The surface this binder covers is a greasy patch framed by charge: helix faces lined with leucine, valine and isoleucine, a loop with an exposed phenylalanine, and acidic and basic residues around them. It belongs to the ethanolamine utilization cobalamin adenosyltransferase of Paenibacillaceae, an enzyme that makes the adenosyl form of vitamin B12; the sequence shown may be only one of its domains. The binder is a nanobody. Both the structures and the outcomes described here are computed, plausible but not tested by any measurement.

Target sequence: MKFITEMELRNVYRIEPFTSYMVEYGSRLTPEARQFLTDRQIAVTYGTQEQNQEQKQEPMPNSEQQAEKPDWRRGKLRCQMQSVSALFLLTGQELLEQDVLLAQKVLELSRLFSALQKGERGGTSTADLSFQGCTGITADVLFEDAGDCFEVTDFHIQLERGREIALLHRLRSALRELGFAVLEAAEGSSHEKPEEPVIPGINYMINTLSSFICRTTGGGTCQRQNPLHTAINS
Starting nanobody: EVQLVESGGGLVQAGGSLGLSCSASGLTFSSYSMGWYRQAPGKQREFVARIDSYVLTAYADTVKGRFTISRDNAKNTVYLQMNSLKPEDTAVYYCSSRNNNGEEYWGQGTLVTVSS

A model of the two together, with the target as the first chain:
């Protein structure tokens, strides 16, 4: 004799809601399972030997046909993108305590990251962030891996605006890691596609954050072209 | 083989408007960032605008607010709408495509002349 539990029903219902349920001959519902069906107004029928024939089994499309199907790499990437999305919000919140205008710019990037995460294609452009790059990161390379203007070290966090620099660097570093995660996931699906369409957008955000760091560190002179600021051996 | 073909250039009076288009073939258009560059006689080629595969755009400071880049992935085409044109906008305008590996392809260019 087999008992059908609430958790079993809930798992099946979550995947594909049903409006009727047949209890197979020799099986019984637990009290919680019966309550689950009642709460959702699901019709319950009890199979006899004769009604256990194929009439009910034919419609089950999930008879273990999925030997190895869901690409867990895609699920992992979604989680990684969610982690970066959360970091955007946290960084924006932390920056509100330091520099409201900079926080607003980071939150604008957060909205653009959300659009990128949703895969919006062929739609209208969202906000165009005015890029005021340092001279080392020009607008024409904004969608490419331009590299960092300089290495952020403990020297920079001791500056007057060191906290803003550290917060921006943390976010930029997370975006770099995400970029490699995107490439890793694309290699797992090498038999199609215009994969990696998100990489230029990630580079845009990295380069924009690099511009913020450069401006926050030094004002009018690009740190990339100043050997005194970039000559730190690391 | 990748091919980029610009069209829409011509003569326009200062303050006027002109729309450029660039048709792409031989590439997976939706995966490429697309851009416009220009070169005036005797000057170096300079950046005008770029657009990624989705929603992000970038503009040179000299054209910001006047020019708009857009794309139609279904037609494999990128556009440059140029408004409030000035004589200093006179140049040959080139379409560019760039993949994630930094490979870059160029069109033949289309001439835009802005008369005062």
């Amino acid at each position: 004799m087999k008992f059908i539990t609430e958790m079993e029903l809930r798992n099946v219902y979550r995947i594909e809601p049903f409006t009727s349920y047949m209890v197979e001959y020799g099986s019984r519902l637990t009290p919680e399972a019966r309550q689950f069906l009642t709460d959702r107004q699901i019709a319950v029928t009890y199979g006899t030997q004769e009604q256990n024939q194929e009439q009910k089994q034919e419609p089950m499309p999930n008879s273990e046909q999925q030997a190895e199907k869901p690409d867990w790499r895609r699920g992992k990437l979604r989680c990684q993108m969610q982690s970066v999305s959360a970091l955007f919000l946290l960084t924006g919140q932390e920056l509100l305590e330091q520099d409201v205008l900079l926080a607003q710019k980071v939150l604008e990037l957060s909205r653009l990251f959300s659009a990128l995460q949703k895969g919006e294609r062929g739609g209208t452009s969202t906000a165009d962030l005015s890029f005021q790059g340092c001279t080392g990161i020009t607008a024409d390379v904004l969608f490419e891996d331009a590299g960092d203007c300089f290495e952020v070290t403990d020297f920079h966090i001791q500056l007057e605006r060191g906290r803003e620099i550290a917060l921006l660097h943390r976010l930029r570093s997370a975006l770099r890691e995400l970029g490699f995660a995107v490439l890793e996931a694309a290699e797992g699906s090498s038999h199609e596609k215009p994969e990696e369409p998100v990489i230029p957008g990630i580079n845009y955000m990295i380069n924009t954050l690099s511009s913020f760091i450069c401006r926050t560190t030094g004002g009018g002179t690009c740190q990339r072209q100043n050997p005194l600021h970039t000559a730190i051996n690391s | 083989e990748v091919q980029l073909v610009e069209s829409g250039g011509g003569l326009v009076q200062a303050g006027g408007s002109l729309g450029l288009s660039c048709s792409a073939s031989g590439l997976t258009f939706s995966s490429y960032s697309m851009g416009w560059y220009r070169q005036a006689p005797g000057k170096q080629r300079e950046f005008v605008a770029r657009i990624d595969s989705y929603v992000l755009t970038a503009y040179a400071d000299t054209v910001k607010g006047r020019f708009t880049i857009s794309r139609d992935n279904a037609k494999n085409t990128v556009y440059l709408q140029m408004n409030s044109l000035k004589p200093e906008d006179t140049a040959v305008y080139y379409c560019s495509s760039r993949n994630n590996n930094g490979e870059e392809y160029w069109g033949q260019g289309t001439l835009v002349t802005v008369s005062s």

Residues are numbered straight along each chain, not by an antibody scheme. In the starting model, the nanobody's second binding loop (CDR2) does much of the covering. Its Leu56 sits among the target's Leu112, Phe143 and Tyr204, while Tyr54 spreads over Leu116, Gly119, Glu120, Arg121, Pro197 and Val198. Arg50 and Asp52 lie against Phe143. From the third loop (CDR3), Arg98 forms a salt bridge with the target's Glu144, and Asn100 reaches Ile199. Each variant below is compared with the template, the best design so far.

The first variant carries Val55Asp in CDR2 and Asn101Arg in CDR3. Val55 only grazes the target's Thr124, Ser125 and Thr126, and Asn101 has no lasting contact. Predicted binding is improved, and this variant becomes the template. Asp55 now forms a salt bridge with the target's Arg121, a natural match of opposite charges that probably helps. Arg101 sits near Lys193, where like charges offer no obvious benefit, but the two mutations are not separated.

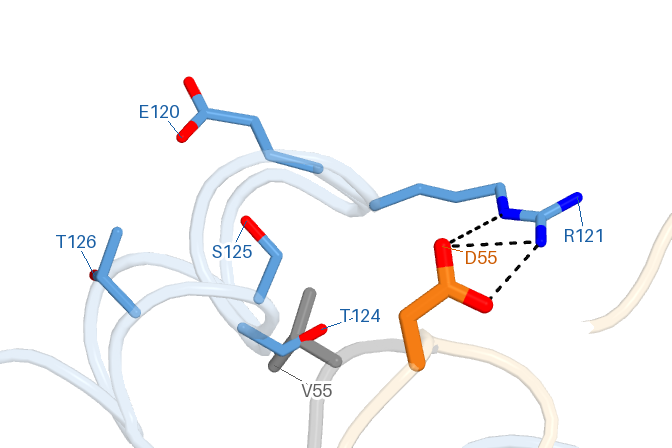
Val55Asp in close-up, with the old side chain in gray, the new one in orange and target residues including Arg121, Thr124 and Ser125 in blue. Only one of the repeated predictions is pictured each time, with dashes for its possible hydrogen bonds; only those that persist from model to model count as bonds in the text.

Next comes Leu56Gly, which acts on the CDR2 leucine held between the target's Leu112, Phe143 and Tyr204. The modelled interface deteriorates badly, so the template stays. Glycine has no side chain to fill the space and merely brushes Thr124 and Phe143. A few new contacts appear nearby, including one from Ser53 to the backbone of Pro197, but the likely cost is the lost greasy contact.

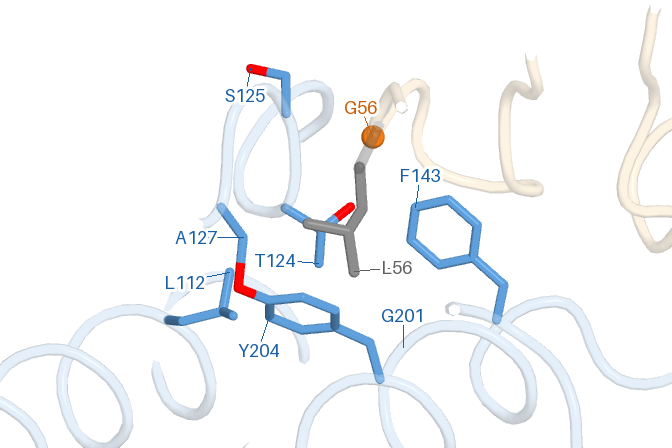
Leu56Gly in close-up, with the target's Leu112, Phe143 and Tyr204 among the residues drawn.

Asp52Arg changes a CDR2 residue that rests against the target's Phe143. This is a far poorer predicted binder, and the template is kept. The model finds no reliable placement for Arg52, so there are no new contacts to read. One plausible reason is that a long, positively charged side chain does not suit a place occupied by a short, negative one.

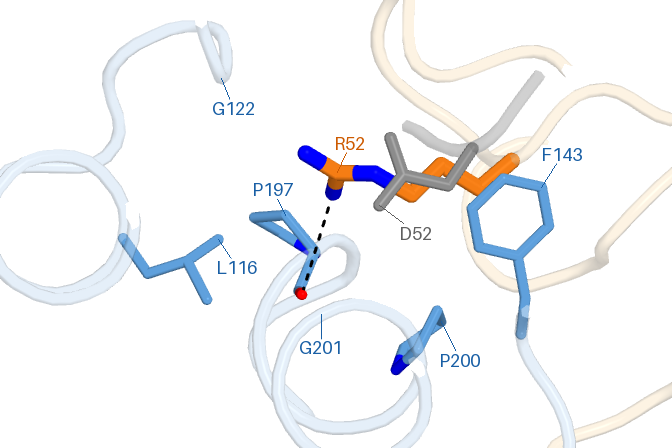
Asp52Arg in close-up, with the target's Phe143, Pro197 and Pro200 among the residues drawn.

Another variant pairs Tyr54Met with Thr57Ser, both in CDR2. Tyr54 covers the target's Leu116, Gly119, Pro197 and Val198; Thr57 only skims Asp128 and Phe143. The pair comes out behind in the prediction, and the template is unchanged. Met54 still touches Gly119 and Pro197 and gains a backbone hydrogen bond with Gly122, but Leu116 and Val198 are left uncovered. Losing the broad aromatic ring is a likely cause, though Thr57Ser cannot be ruled out.

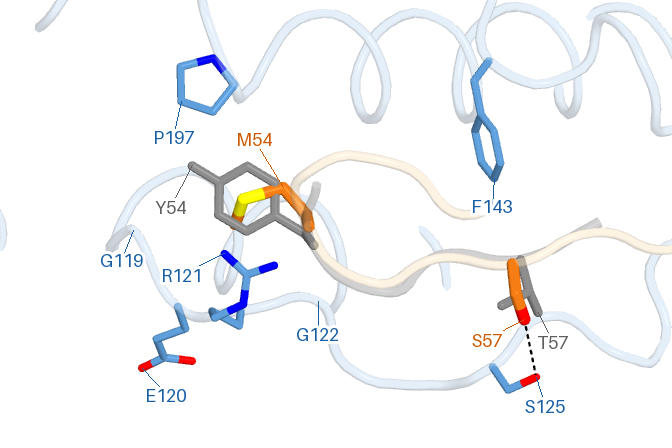
Tyr54Met and Thr57Ser in close-up, with the target's Gly119, Gly122, Phe143 and Pro197 among the residues drawn.

Ser33Gly, in the first loop (CDR1), is then combined with Leu56Gln. Ser33 has no steady partner on the target, while Leu56 holds its place by Leu112, Phe143 and Tyr204. Predicted binding is much weaker, and the template stands. Neither new residue is placed with any certainty, so the contacts cannot explain the result. A polar glutamine in a greasy site is a reasonable suspect.

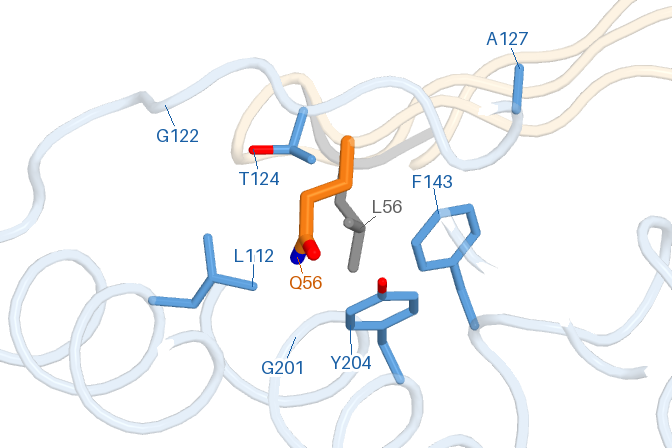
Leu56Gln in close-up, with the target's Leu112, Phe143 and Tyr204 among the residues drawn.

The following variant joins Thr57Ala in CDR2 to Asn100Tyr in CDR3. Thr57 makes only passing contact with the target's Asp128 and Phe143, and Asn100 lies against Ile199. This one is a better predicted binder and becomes the new template. Tyr100 keeps Ile199 and adds Leu183, as might be expected of a large aromatic side chain facing greasy neighbors. Ala57 still grazes Phe143; its share in the gain is unknown.

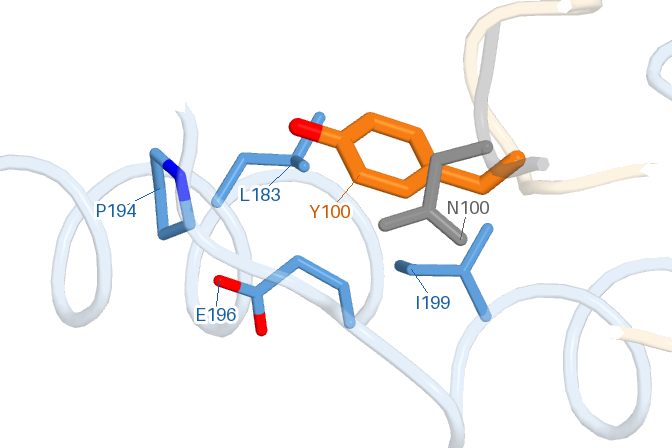
Asn100Tyr in close-up, the old binder laid onto the new pose, with the target's Leu183, Pro194, Glu196 and Ile199 drawn.

Leu56Tyr and Arg101Lys come together next. Leu56 touches the target's Leu112, Phe143 and Tyr204, and Arg101 lies along Lys193. The modelled interface is far worse, and the template is retained. Tyr56 still meets Leu112 and Phe143 but loses Tyr204, Lys101 touches nothing steadily, and the whole binder shifts. A ring may be too bulky for the leucine's place, although the paired mutation leaves this open.

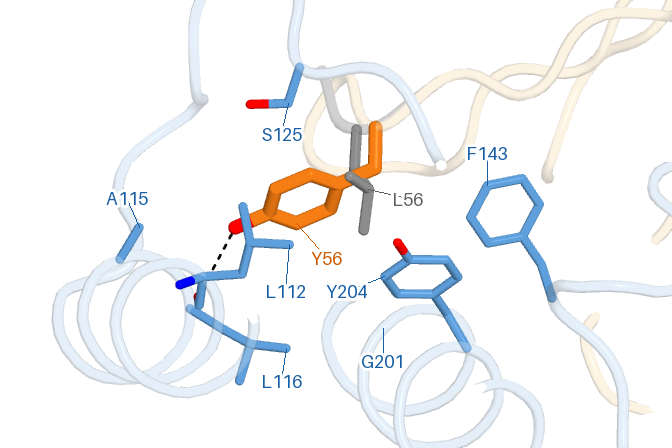
Leu56Tyr in close-up, with the target's Leu112, Ser125, Phe143 and Tyr204 among the residues drawn.

With Arg98Tyr, the mutation falls on the CDR3 arginine that lies against the target's Glu144 and forms a salt bridge with it. Predicted binding drops sharply, leaving the template as it was. Tyr98 finds no lasting partner and the binder moves. Arg50 takes up a salt bridge with Glu144, which evidently does not make up for the change. The uncharged tyrosine cannot replace the lost ionic contact, a likely part of the loss.

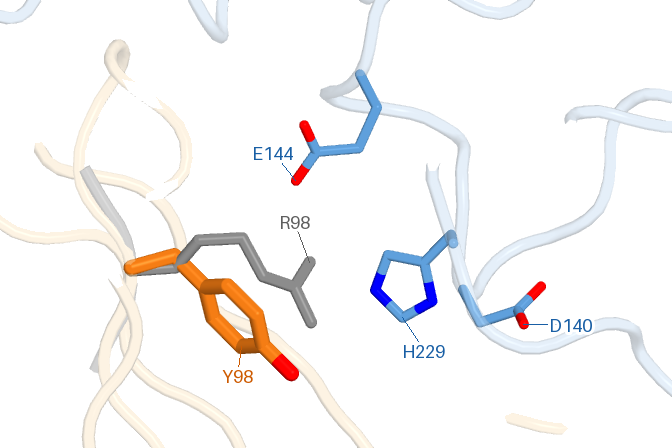
Arg98Tyr in close-up, with the target's Asp140 and Glu144 among the residues drawn.

A gentler change at that position, Arg98Lys, arrives with Leu56Tyr. The template's Arg98 pairs with the target's Glu144, and its Leu56 nestles by Leu112, Phe143 and Tyr204. The variant falls far behind in the prediction, so it is not carried forward. The model places neither new side chain dependably. Lysine keeps the positive charge, so charge alone does not account for the result, and the two mutations cannot be told apart.

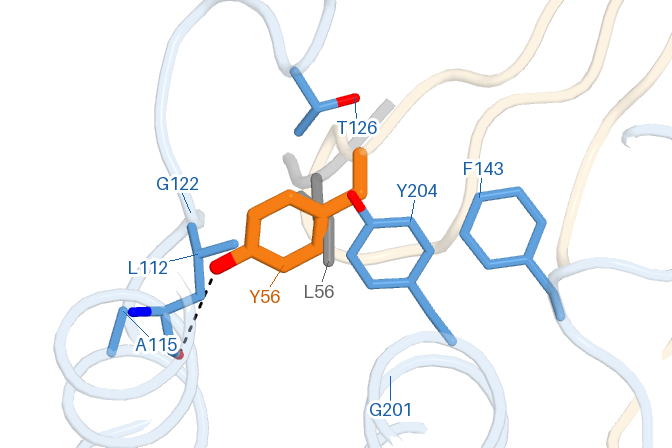
Leu56Tyr in close-up, with the target's Leu112, Phe143 and Tyr204 among the residues drawn.

Tyr32Gln in CDR1 is tried with Ser53Asn in CDR2. Tyr32 lightly touches the target's Glu195, and Ser53 does the same to Arg121 and Pro197. Predicted binding is greatly reduced; the template remains. Curiously, Asn53 gains contacts: its backbone hydrogen-bonds to Arg121 and its side chain to the backbone of Pro197. Gln32 loses its touch, as does neighboring Ser31 with Glu195, and Tyr54 gives up its backbone bond with Gly122. These losses may outweigh the gains, but the contacts do not settle it.

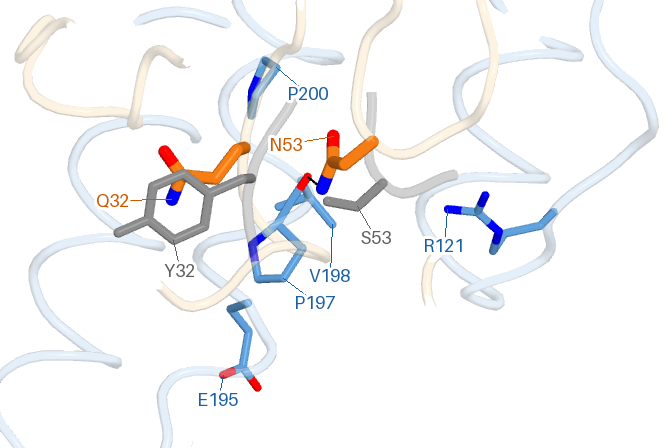
Tyr32Gln and Ser53Asn in close-up, with the target's Arg121, Glu195 and Pro197 among the residues drawn.

Ser33Thr returns to the CDR1 serine, which has no steady contact with the target. Predicted binding is stronger, and this variant is the new template. Thr33 now rests against Phe143 and Pro200, and Arg50 gains a salt bridge with Glu144. The extra methyl group probably helps by giving those two nonpolar residues something to touch.

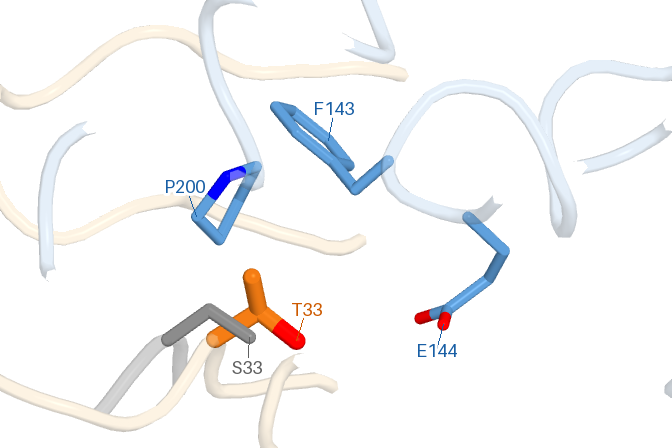
Ser33Thr in close-up, with the target's Phe143, Glu144 and Pro200 drawn.

Arg50Leu is paired with Arg101Trp. Arg50 lies on the target's Phe143 and bridges to Glu144, while Arg101 barely meets Pro194. The result is a much poorer predicted binder, and the template holds. Leu50 keeps Phe143 but has no charge to offer Glu144. Trp101 gains Lys193 and Pro194, including a hydrogen bond to the backbone of Pro194, yet this does not rescue the variant. The missing salt bridge is a likely factor, not a proven one.

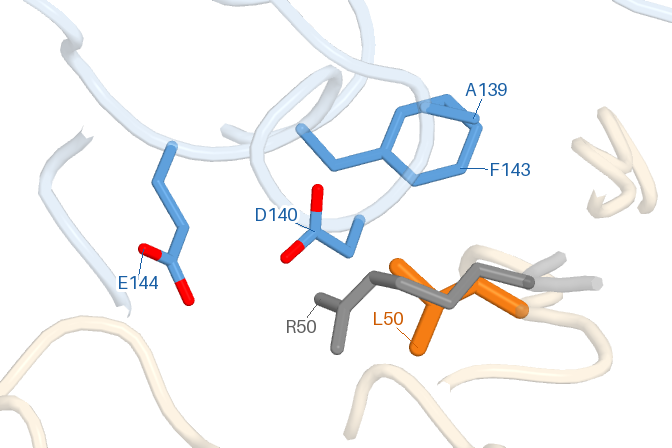
Arg50Leu in close-up, with the target's Ala139, Asp140, Phe143 and Glu144 drawn.

Asp52Tyr and Arg98Phe follow as a pair. Asp52 sits against the target's Phe143, and Arg98 bridges to Glu144. The modelled interface deteriorates severely, and the template is kept. No trustworthy placement emerges for either new residue. Phenylalanine cannot form the salt bridge with Glu144, which may contribute, but the effect of Asp52Tyr is not isolated.

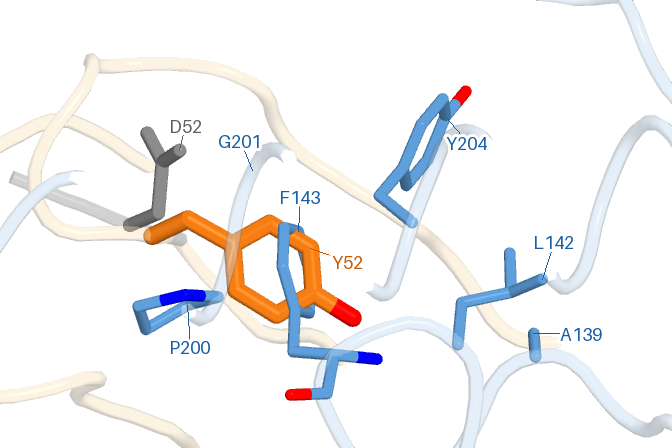
Asp52Tyr in close-up, the variant laid onto the earlier design's pose, with the target's Phe143, Pro200 and Tyr204 among the residues drawn.

Ile51Val trims a CDR2 side chain that has no steady contact with the target. Predicted binding is essentially unchanged, and the template stays in place. Val51 makes no lasting contact either, which fits the flat result. A new salt bridge between the binder's Lys64 and the target's Asp128 brings no visible advantage.

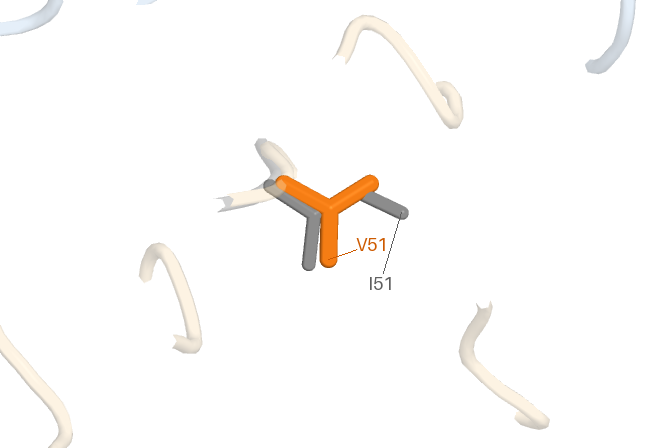
Ile51Val in close-up, where no target residue is near enough to be drawn.

Ser31Asn in CDR1 is combined with Arg101Met in CDR3. Ser31 touches the target's Glu195, and Arg101 just reaches Pro194. The variant is predicted to bind far less well, so the template does not change. Because neither new side chain is modelled with confidence, the contacts give no explanation, and the blame cannot be assigned to one mutation.

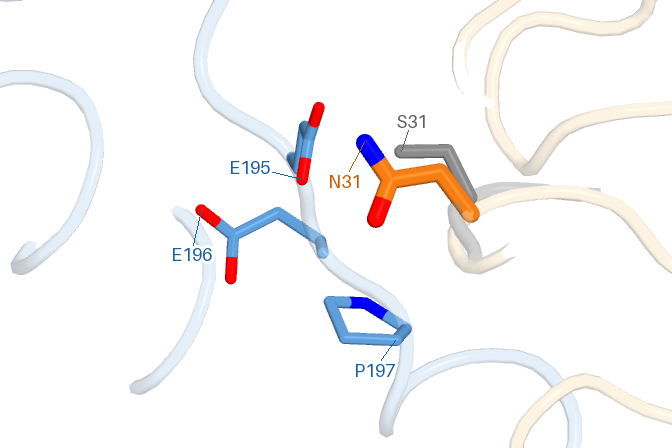
Ser31Asn in close-up, the variant laid onto the earlier design's pose, with the target's Glu195, Glu196 and Pro197 drawn.

Finally, Leu56Asn again tests the leucine beside the target's Leu112, Phe143 and Tyr204. It comes out far behind in the prediction and is not adopted. Asn56 gains a hydrogen bond to Thr124 and touches Thr126 and Phe143, but gives up Leu112 and Tyr204. One polar bond seems a poor exchange for that greasy contact.

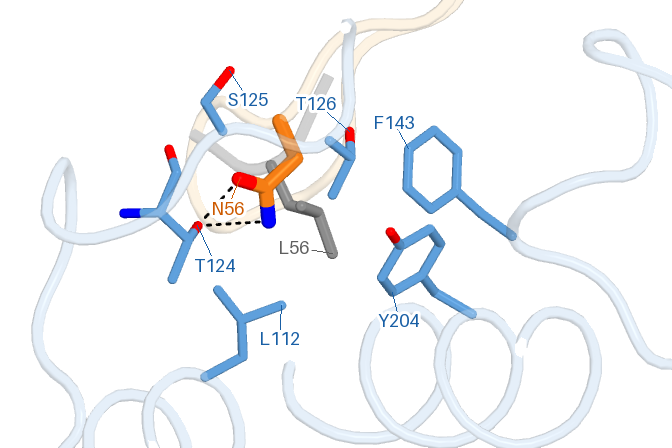
Leu56Asn in close-up, with the target's Leu112, Thr124, Phe143 and Tyr204 among the residues drawn.

The best design is therefore the variant that introduced Ser33Thr, which also carries Val55Asp, Thr57Ala, Asn100Tyr and Asn101Arg. It is predicted to bind far better than the starting nanobody.

Final nanobody: EVQLVESGGGLVQAGGSLGLSCSASGLTFSSYTMGWYRQAPGKQREFVARIDSYDLAAYADTVKGRFTISRDNAKNTVYLQMNSLKPEDTAVYYCSSRNYRGEEYWGQGTLVTVSS

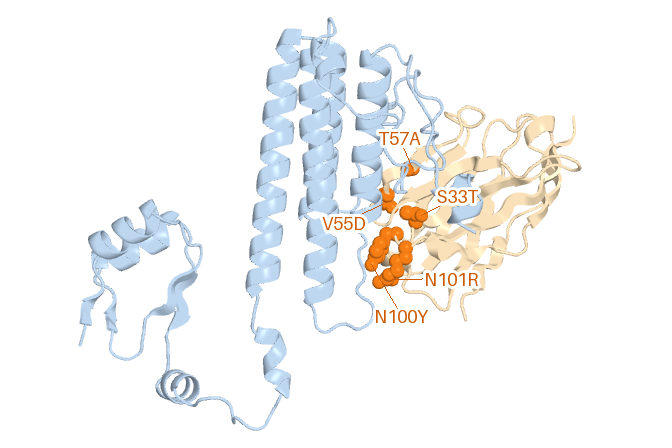
The whole final complex, with the target in pale blue, the binder in pale orange and the side chains that differ from the start as orange spheres.

What this target wants, according to the predictions, is a greasy center held in place by well-matched charges. Position 56 is the clearest case: leucine is favored between Leu112, Phe143 and Tyr204, and glycine and asparagine each fail there on their own. Glutamine and tyrosine also lose, though only in company. Position 98 favors arginine facing Glu144; tyrosine alone is much worse, while lysine and phenylalanine were tried only in pairs. Position 52 favors a small, acidic aspartate over arginine, and tyrosine, in a pair, fares no better.

Elsewhere the lessons are softer. A broad aromatic ring seems to suit position 54, over Gly119, Pro197 and Val198, and another suits position 100, near Leu183 and Ile199. An acid at position 55 can answer Arg121, and arginine at position 50 can answer Glu144, but both were changed only alongside other mutations. Threonine at position 33, tested alone, is favored for its contact with Phe143 and Pro200. The predictions advise against putting polar groups or empty space where Leu56 sits, against removing the charge that faces Glu144, and against counting new contacts as proof of gain: several variants add hydrogen bonds and still come out behind.